The target is a NAC domain-containing protein from Fagaceae, the beech and oak family, and the sequence used here may be just one domain of it.

Target sequence: MALLNNMKDSSSSSNPDPDFLPIGYRFSPSPAQFVKLFLCNWILCRQLPLNHIKYIKYLFQLDADQVPKGQSKYICEDEAFYFTEINPNEMLSIRTTKNGYWETNGEEEEVIHGNNIVGFKTIWNFFWGRAPNGEISHWRIEEYRLHPSVIPADELSNSMMEKTGRCVACKIKNIEKEEEAYRFSMMETQTESDEMLDSSESDYDENIGGN

The binder, a 73-residue minibinder, began as: GVTEEEKKRRYRMIEVQQPLGFEFDESIDPADMPLFTPEQIDELEEKLKEMKESGNADPEIIAILEALLEVAR

Backbone model:
């Protein structure tokens, strides 16, 4: 259990954790803030002002329920923020854990700040069991990696390029409430459509006036 | 404090937190927002001092913390 605490030096001498902010604040960085303000500075080994983003070396080896969450009054109890490292053997679209797996469809969303791409976002879904027979859970990880162009040219090297691919920032969250709200919205839309289609259902097309 | 002047100070506090990745709960009236405690101010001052003295901190973050400290005092 002797992993080096590469971020601990800056936080162990003083801990002005934003946990001292007044009630009413929630830590909810935008994708651009998460990448530029936090991930980039962590990769460059610069001091960070907060302790709300924790470190787990291989986050994707954990079942979703094993990941600690709600570790601050400023973070929702079903959310957490982590820096982590991607195991070289985890380059596929599936990352296996003890009782399940994280899976992505492989799509990366560009993270934009101003007119520049500053990073990439990947969504991972947690499934219980083993592929292809897993049961999807409500747990998701938003994984963010830095675009190397954000690193100053005089600090960019082959080792730094490798580091930007290995060292990522993650937000774990539960989407149960968001899905319930979406289902209600779909039910309302479907009910309204059914009422209109019911009077014209025999036509089958959406040529509205036909029925 | 003067009600109008304190109101402006609290809105500035909300504004200076946004660059640091924090959102304010819009359901809470700014007039009911609790202030920083002396202990919170002391810890923020100590952290800012450490970051400045290290020579290894992002100037943008330092500027954000300085703005926050100004409003918190």
């Amino acid at each position: 259990m002797a992993l080096l605490n590469n971020m601990k030096d800056s936080s162990s001498s003083s801990n002005p954790d934003p946990d001292f902010l007044p009630i009413g604040y929630r830590f909810s960085p935008s994708p651009a803030q998460f990448v530029k303000l936090f991930l980039c500075n962590w990769i460059l080994c610069r001091q960070l002002p907060l302790n709300h983003i924790k470190y787990i070396k291989y986050l994707f080896q954990l079942d979703a329920d094993q990941v600690p969450k709600g570790q601050s009054k400023y973070i929702c109890e079903d959310e957490a923020f982590y820096f982590t490292e991607i195991n070289p053997n985890e380059m596929l679209s599936i990352r296996t854990t003890k009782n399940g797996y994280w899976e992505t469809n492989g799509e990366e969303e560009e993270v934009i700040h101003g007119n520049n791409i500053v990073g990439f976002k990947t969504i991972w879904n947690f499934f219980w069991g083993r592929a292809p027979n897993g049961e999807i859970s409500h747990w998701r990880i938003e994984e963010y990696r830095l675009h190397p162009s954000v690193i100053p040219a005089d600090e960019l090297s082959n080792s730094m390029m490798e580091k930007t691919g290995r060292c990522v920032a993650c937000k774990i969250k539960n989407i149960e409430k968001e899905e319930e709200a979406y289902r209600f919205s779909m039910m309302e839309t479907q009910t309204e459509s059914d009422e209109m289609l019911d009077s014209s259902e025999s036509d089958y097309d959406e040529n509205i006036g036909g029925n | 404090g003067v009600t109008e002047e304190e109101k402006k100070r609290r809105y500035r506090m909300i504004e200076v937190q946004q660059p640091l990745g924090f959102e304010f709960d819009e359901s809470i009236d700014p007039a009911d927002m609790p202030l920083f405690t002396p202990e919170q101010i002391d810890e923020l001052e100590e952290k800012l001092k450490e970051m400045k003295e290290s020579g290894n901190a992002d100037p943008e973050i330092i500027a954000i913390l300085e703005a926050l400290l100004e409003v918190a005092r």

The site comprised a target loop around Phe20 to Gly24, the short strand from Tyr25 to Phe27, a helical face bearing Gln33, Leu37 and Asn41, and a loop around Gln47 to Leu50. The binder paired its own strand with the target's and surrounded that pairing with helices and loops. Nothing was assayed, and all structures and effects on binding are model predictions. Each mutant was compared with the reference, the best design up to that point.

## Mutant 1: F22L+F24R

Both swaps fell in the binder's strand. Phe22 lay against target Leu21, Tyr25, Arg26, Phe27, Leu50, His52 and Tyr74, and Phe24 against target Gly24 and Tyr25. It would seem that F22L+F24R left predicted affinity higher, and this mutant became the reference.

Leu22 kept the hydrophobic part of the pocket (target Leu21, Tyr25, Phe27 and Leu50), while Arg24 only grazed the target. Binder Ile14 also reached target Tyr25. Leucine may have fitted the pocket more comfortably, and arginine may have suited an exposed position, but neither swap was tested alone.

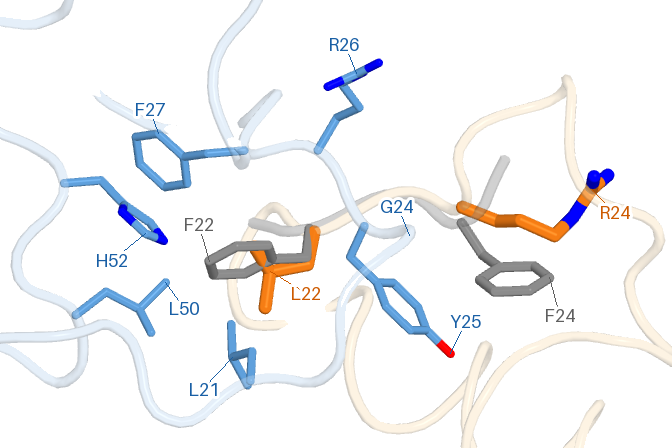
F22L+F24R near target Leu21, Tyr25, Phe27 and Leu50, with old side chains gray, new ones orange and target residues blue. These views use one predicted model apiece and draw its polar contacts as dashes; the text goes by what most predictions agree on, which may be fewer bonds.

## Mutant 2: Q18Y+Q40S

Binder Gln18, in the first helix, hydrogen-bonded through its backbone to target Gln33. Gln40, in the second, rested on target Phe20 and bonded to the backbone of Leu21. Once Q18Y+Q40S was introduced, the modelled interaction weakened greatly.

Tyr18 kept the backbone bond, but Ser40 lost its bond and scarcely reached target Phe20. Serine was probably too short for the job, although a cost from the tyrosine could not be excluded.

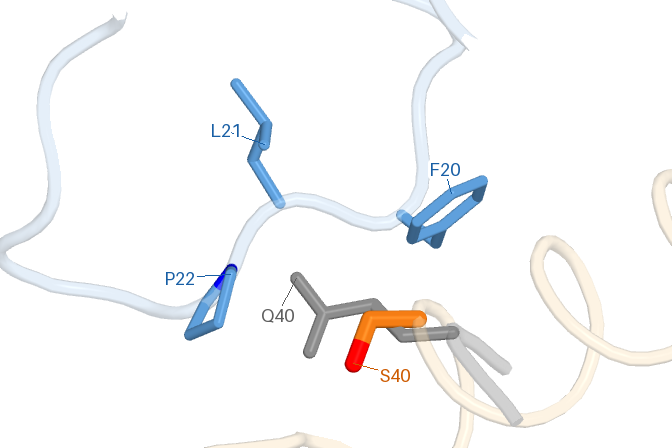
Q40S beside target Phe20, Leu21 and Pro22.

## Mutant 3: N56Q+L65Q

The binder's loop residue Asn56 bonded to the backbone of target Cys45, and Leu65, in the third helix, sat against target Pro49. When N56Q+L65Q entered the reference, predicted binding declined sharply.

Gln56 made a backbone hydrogen bond with target Arg46 instead, and Gln65 bonded to the backbone of target Pro49. Binder Phe36 and Gln40 both lost hold of target Leu21. New polar bonds may have been poor compensation for hydrophobic packing, though the blame could not be divided between the swaps.

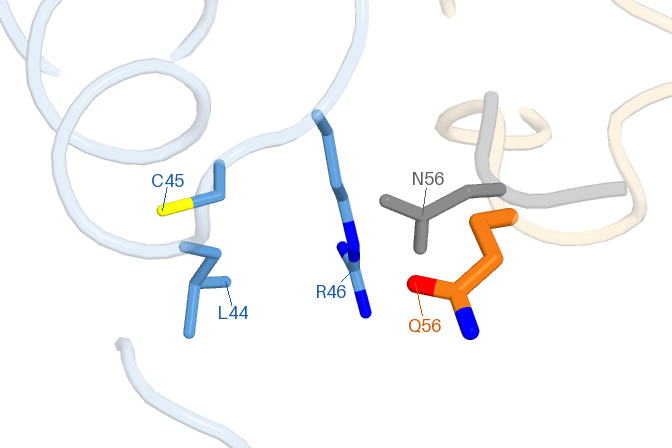
N56Q beside target Leu44, Cys45 and Arg46.

## Mutant 4: F36I

Phe36, in a binder loop, covered target Phe20, Leu21 and Pro22. F36I was expected to leave affinity essentially intact, and the reference stayed.

Ile36 touched only target Pro22, which binder Gln17 now also reached. A smaller hydrophobic side chain apparently sufficed here.

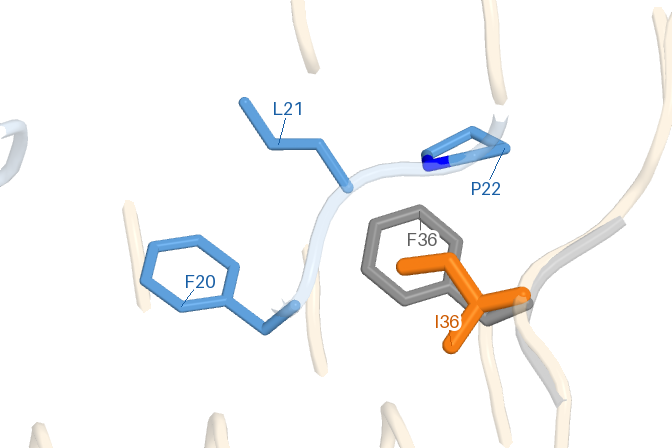
F36I against target Phe20, Leu21 and Pro22.

## Mutant 5: L35R

Leu35, in the same binder loop, only brushed target Pro22. The computed outcome of L35R was a less stable complex.

Arg35 was just as marginal, and no other contact changed, so the interface offered no explanation. The leucine may have mattered to the shape of the loop itself.

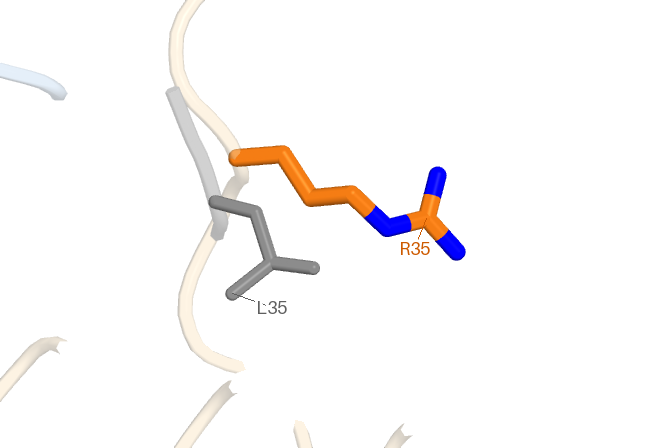
L35R, with no target residue close enough to be drawn.

## Mutant 6: R24Y+I61M

Binder Arg24 grazed target Gly24 and Tyr25, while Ile61, in the third helix, packed against target Leu37 and Pro49. It would seem that R24Y+I61M left predicted affinity far lower.

Tyr24 settled onto target Tyr25, and Met61 kept the isoleucine's partners. However, binder Ile14, Leu20 and Leu22 lost contact with target Tyr25, Pro49 and Leu50, respectively. Either swap could have nudged the binder out of its seat.

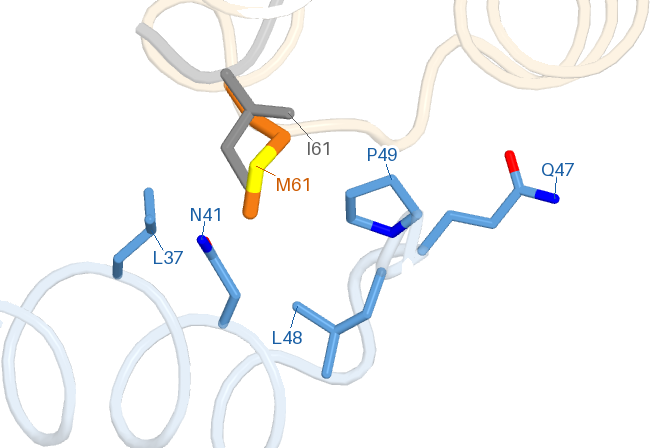
I61M among target Leu37, Asn41 and Pro49.

## Mutant 7: M33H+L35Y

In the binder's loop, Met33 lay across target Gly24 and Tyr25, and Leu35 skimmed target Pro22. Once M33H+L35Y was introduced, the predicted interaction became much weaker.

His33 touched target Ile23 instead, Tyr35 stayed peripheral, and binder Pro34 came off target Pro22. Losing the methionine's flexible, nonpolar cover over target Tyr25 was a plausible cause, but position 35 had already proved sensitive on its own.

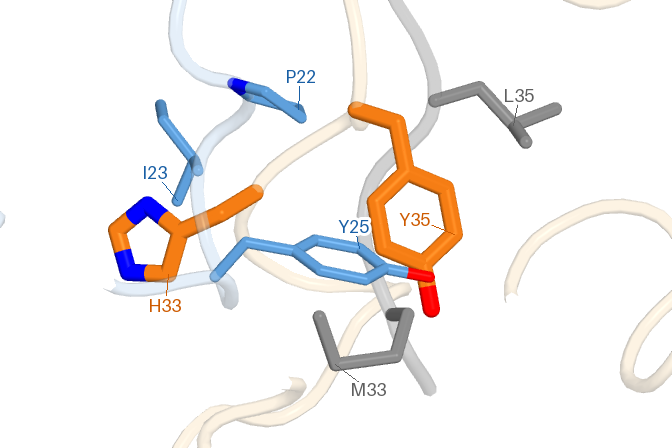
M33H+L35Y near target Pro22, Ile23 and Tyr25, with the old binder laid onto the new pose.

## Mutant 8: K47V

Lys47, in the binder's second helix, touched target Phe20 and Pro49 and bonded to the backbone of Leu48. When K47V was put into the reference, modelled binding held steady, and the swap was not kept.

Val47 made no lasting contact with the target, and binder Leu20 slipped off target Pro49. The lysine's contacts seemed to be worth little, perhaps because a long, mobile side chain pays a price for being held still.

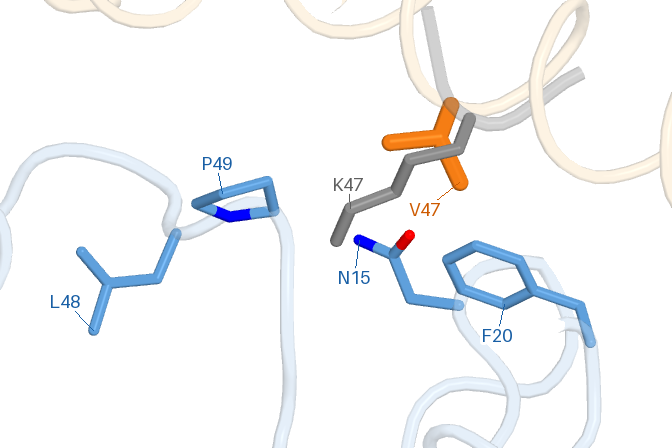
K47V near target Phe20, Leu48 and Pro49.

## Mutant 9: E23M

Glu23, in the binder's strand, paired backbone to backbone with target Arg26 and leaned on Ser28. E23M was expected to leave affinity about the same, so the reference stood.

Met23 preserved both contacts. Strand pairing is a main-chain interaction, which probably explains why the negative charge was dispensable even beside an arginine.

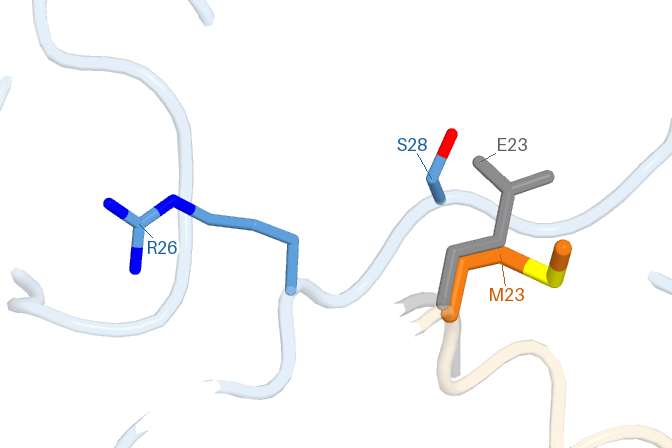
E23M beside target Arg26 and Ser28.

## Mutant 10: Q17M

Gln17, in the binder's first helix, lay against target Tyr25 and hydrogen-bonded to it. The predicted outcome of Q17M was a more stable complex, and this mutant became the reference.

Met17 gave up the hydrogen bond but packed on both Leu21 and Tyr25 of the target, while binder Ile14 left target Tyr25 and Pro34 left target Pro22. A nonpolar side chain of similar length probably suited this greasy patch better than an amide. As a lone swap, it could take the credit.

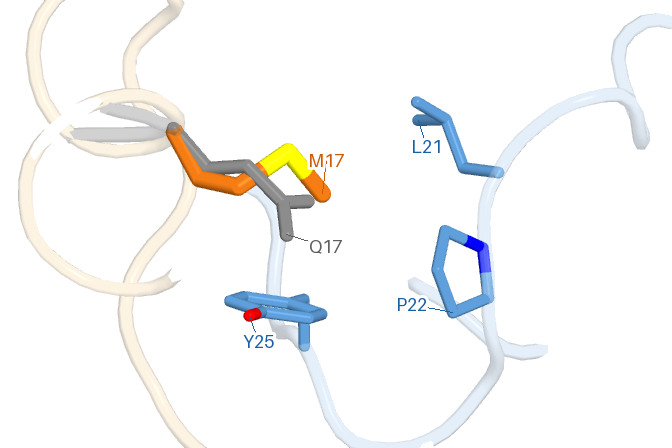
Q17M against target Leu21, Pro22 and Tyr25.

## Mutant 11: L22E+K47Y

Binder Leu22 filled the pocket of target Leu21, Tyr25, Phe27 and Leu50, and Lys47 touched target Pro49 and bonded to the backbone of Leu48. It would seem that L22E+K47Y left predicted affinity much lower.

The binder could not be placed reliably, so there were no new contacts to read. A carboxylate in a hydrophobic pocket was the obvious suspect, especially as position 47 had tolerated valine, but tyrosine there was never tested separately.

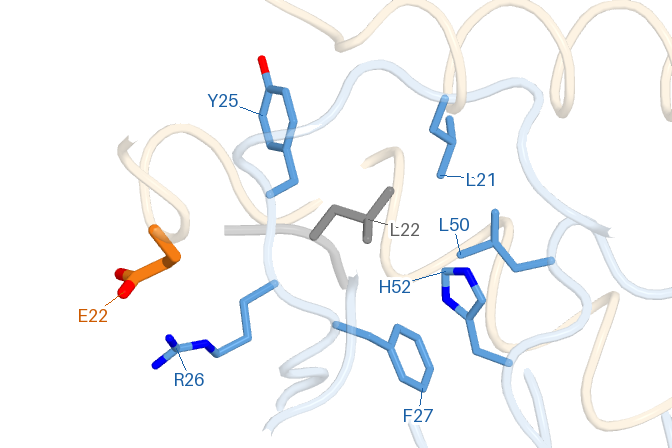
L22E near target Leu21, Tyr25, Phe27 and Leu50, with the mutant laid onto the earlier design's pose.

## Mutant 12: P19M+E46D

Pro19, in the binder's first helix, lightly touched target Gln33 and Leu37, and Glu46, in the second, had no stable target contact. Once P19M+E46D was introduced, the modelled interaction persisted largely unaltered, and neither swap was kept.

Both new residues remained on the margins, which probably explains the indifference. Binder Glu60 replaced Ile61 against target Leu37, and binder Glu50 reached target Gln47.

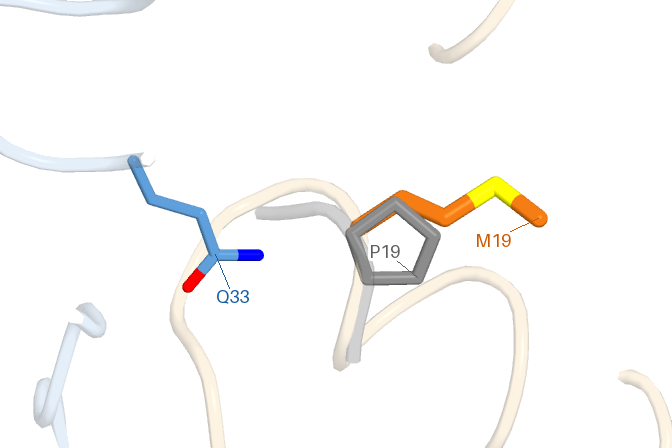
P19M near target Gln33.

## Mutant 13: I61V

Binder Ile61 sat against target Leu37 and Pro49. When I61V went into the reference, predicted binding hardly moved, and isoleucine stayed.

Val61 kept both partners, and binder Asn56 gained a backbone bond with target Gln47. The smaller branched side chain seemed to do the same work.

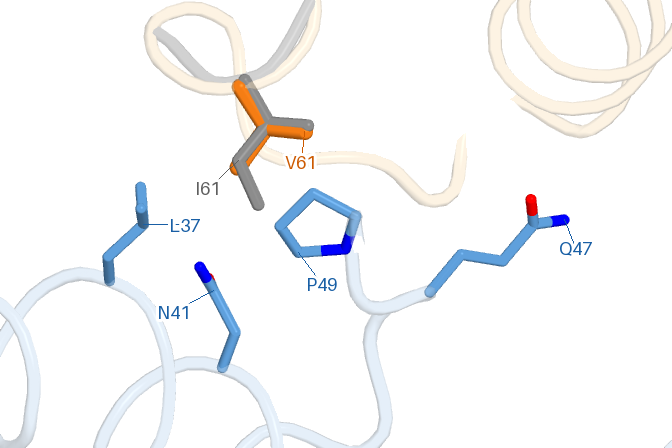
I61V among target Leu37, Asn41, Gln47 and Pro49.

## Mutant 14: G21L+K47D

Gly21, just before the binder's strand, paired with the backbone of target Ser28, while Lys47 contacted target Leu48 and Pro49. G21L+K47D was expected to lower affinity severely.

Binder Leu21 kept the backbone bond and pressed against target Phe27, Pro29, Gln33, Leu37 and Phe38, while Asp47 touched only target Phe20. Binder Gln18 lost its bond to target Gln33, and binder Leu20 left target Pro49. The added contacts may have reflected crowding where only glycine fitted, though the aspartate could also have been costly.

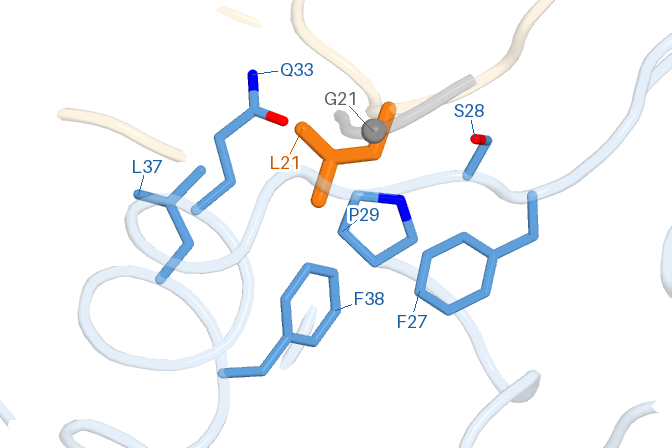
G21L among target Phe27, Ser28, Pro29, Gln33, Leu37 and Phe38.

## Mutant 15: P19M

Binder Pro19, at the fringe of target Gln33 and Leu37, was now swapped alone. The computed outcome of P19M was a complex of much the same stability, and the reference stood.

Met19 made a backbone hydrogen bond to target Gln33, and binder Glu60 again replaced Ile61 against target Leu37. These small changes may simply have cancelled out.

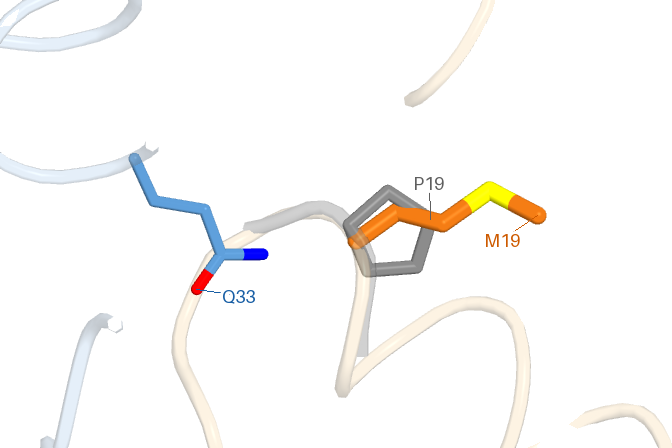
P19M beside target Gln33.

## Mutant 16: L44F+I61V

Leu44, in the binder's second helix, rested on target Phe20, and Ile61 on target Leu37 and Pro49. It would seem that L44F+I61V left predicted affinity where it was, and the pair was not adopted.

Phe44 and Val61 kept those partners, while binder Lys47 let go of target Leu48 and Pro49. Since I61V alone had been neutral, the aromatic ring at position 44 probably offered no net advantage.

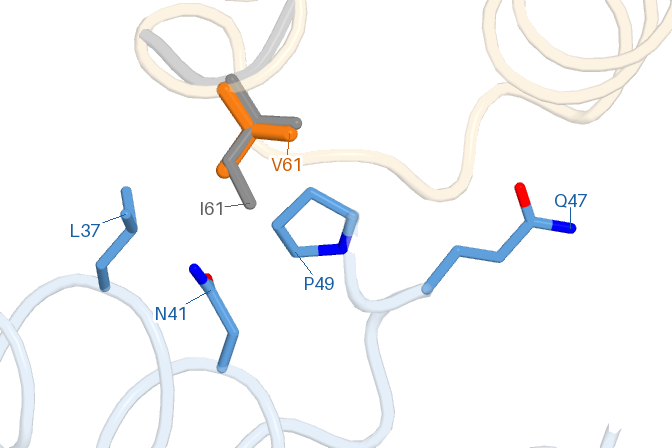
I61V near target Leu37, Asn41, Gln47 and Pro49.

## Mutant 17: Q18R+I28L

Binder Gln18 bonded through its backbone to target Gln33, and the loop residue Ile28 lay against target Gly24. Once Q18R+I28L was introduced, the predicted interaction stayed about the same, and the reference was retained.

Arg18 and Leu28 reproduced those contacts, although binder Glu23 no longer leaned on target Ser28. A main-chain bond and a conservative hydrophobic exchange presumably left little to change.

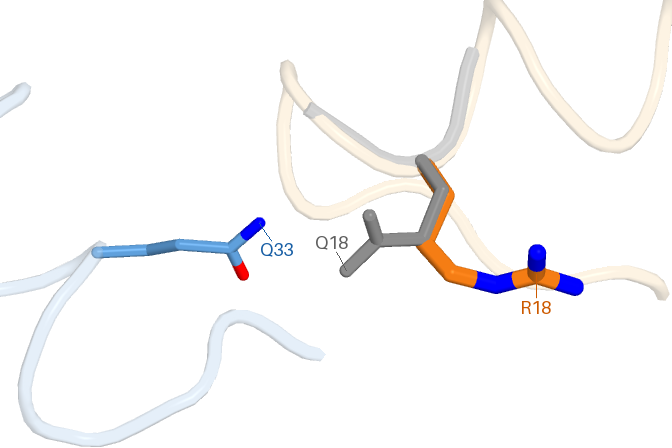
Q18R beside target Gln33.

## What the target wants

The best design was mutant 10, carrying Q17M+F22L+F24R. It was predicted to bind far better than the starting design, with a confidently modelled interface.

Final sequence: GVTEEEKKRRYRMIEVMQPLGLERDESIDPADMPLFTPEQIDELEEKLKEMKESGNADPEIIAILEALLEVAR

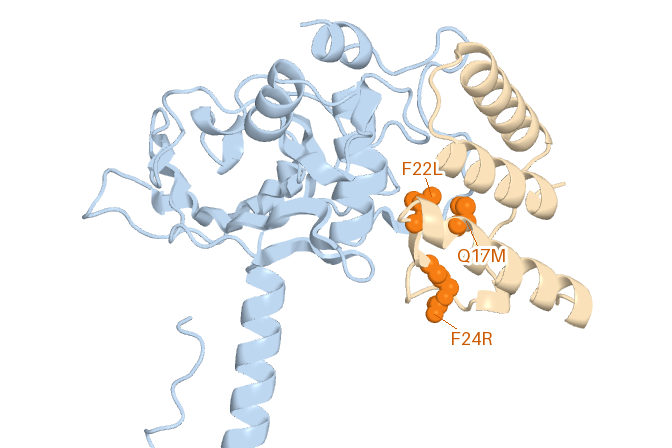
The whole final complex, with the target pale blue, the binder pale orange and side chains that differ from the start as orange spheres.

The predictions favored a backbone pairing flanked by nonpolar packing. Binder Gly21, Glu23 and Asp25 paired with target Ser28, Arg26 and Gly24. Beside them, binder Met17 and Leu22 covered the hydrophobic patch around target Leu21 and Tyr25, with Met33 also on Tyr25. Methionine at 17 was the only gain traced to a single swap, while Leu22 and Arg24 were favored as a pair.

On the flanks, the favored designs kept hydrophobic residues at binder positions 36 and 44 on the target's Phe20 loop, and at 61 and 65 on target Pro49. They also kept Gln40 and Asn56, whose amides reached the target backbone. Binder positions 18, 19, 23, 28, 36, 44, 46, 47 and 61 each tolerated at least one swap without predicted gain.

The predictions argued directly against arginine at binder position 35. From paired swaps, and so less certainly, they also discouraged charge at 22, bulk at 21, a short side chain at 40, polar residues at 33 and 65, a longer amide at 56, and tyrosine at 24 combined with methionine at 61.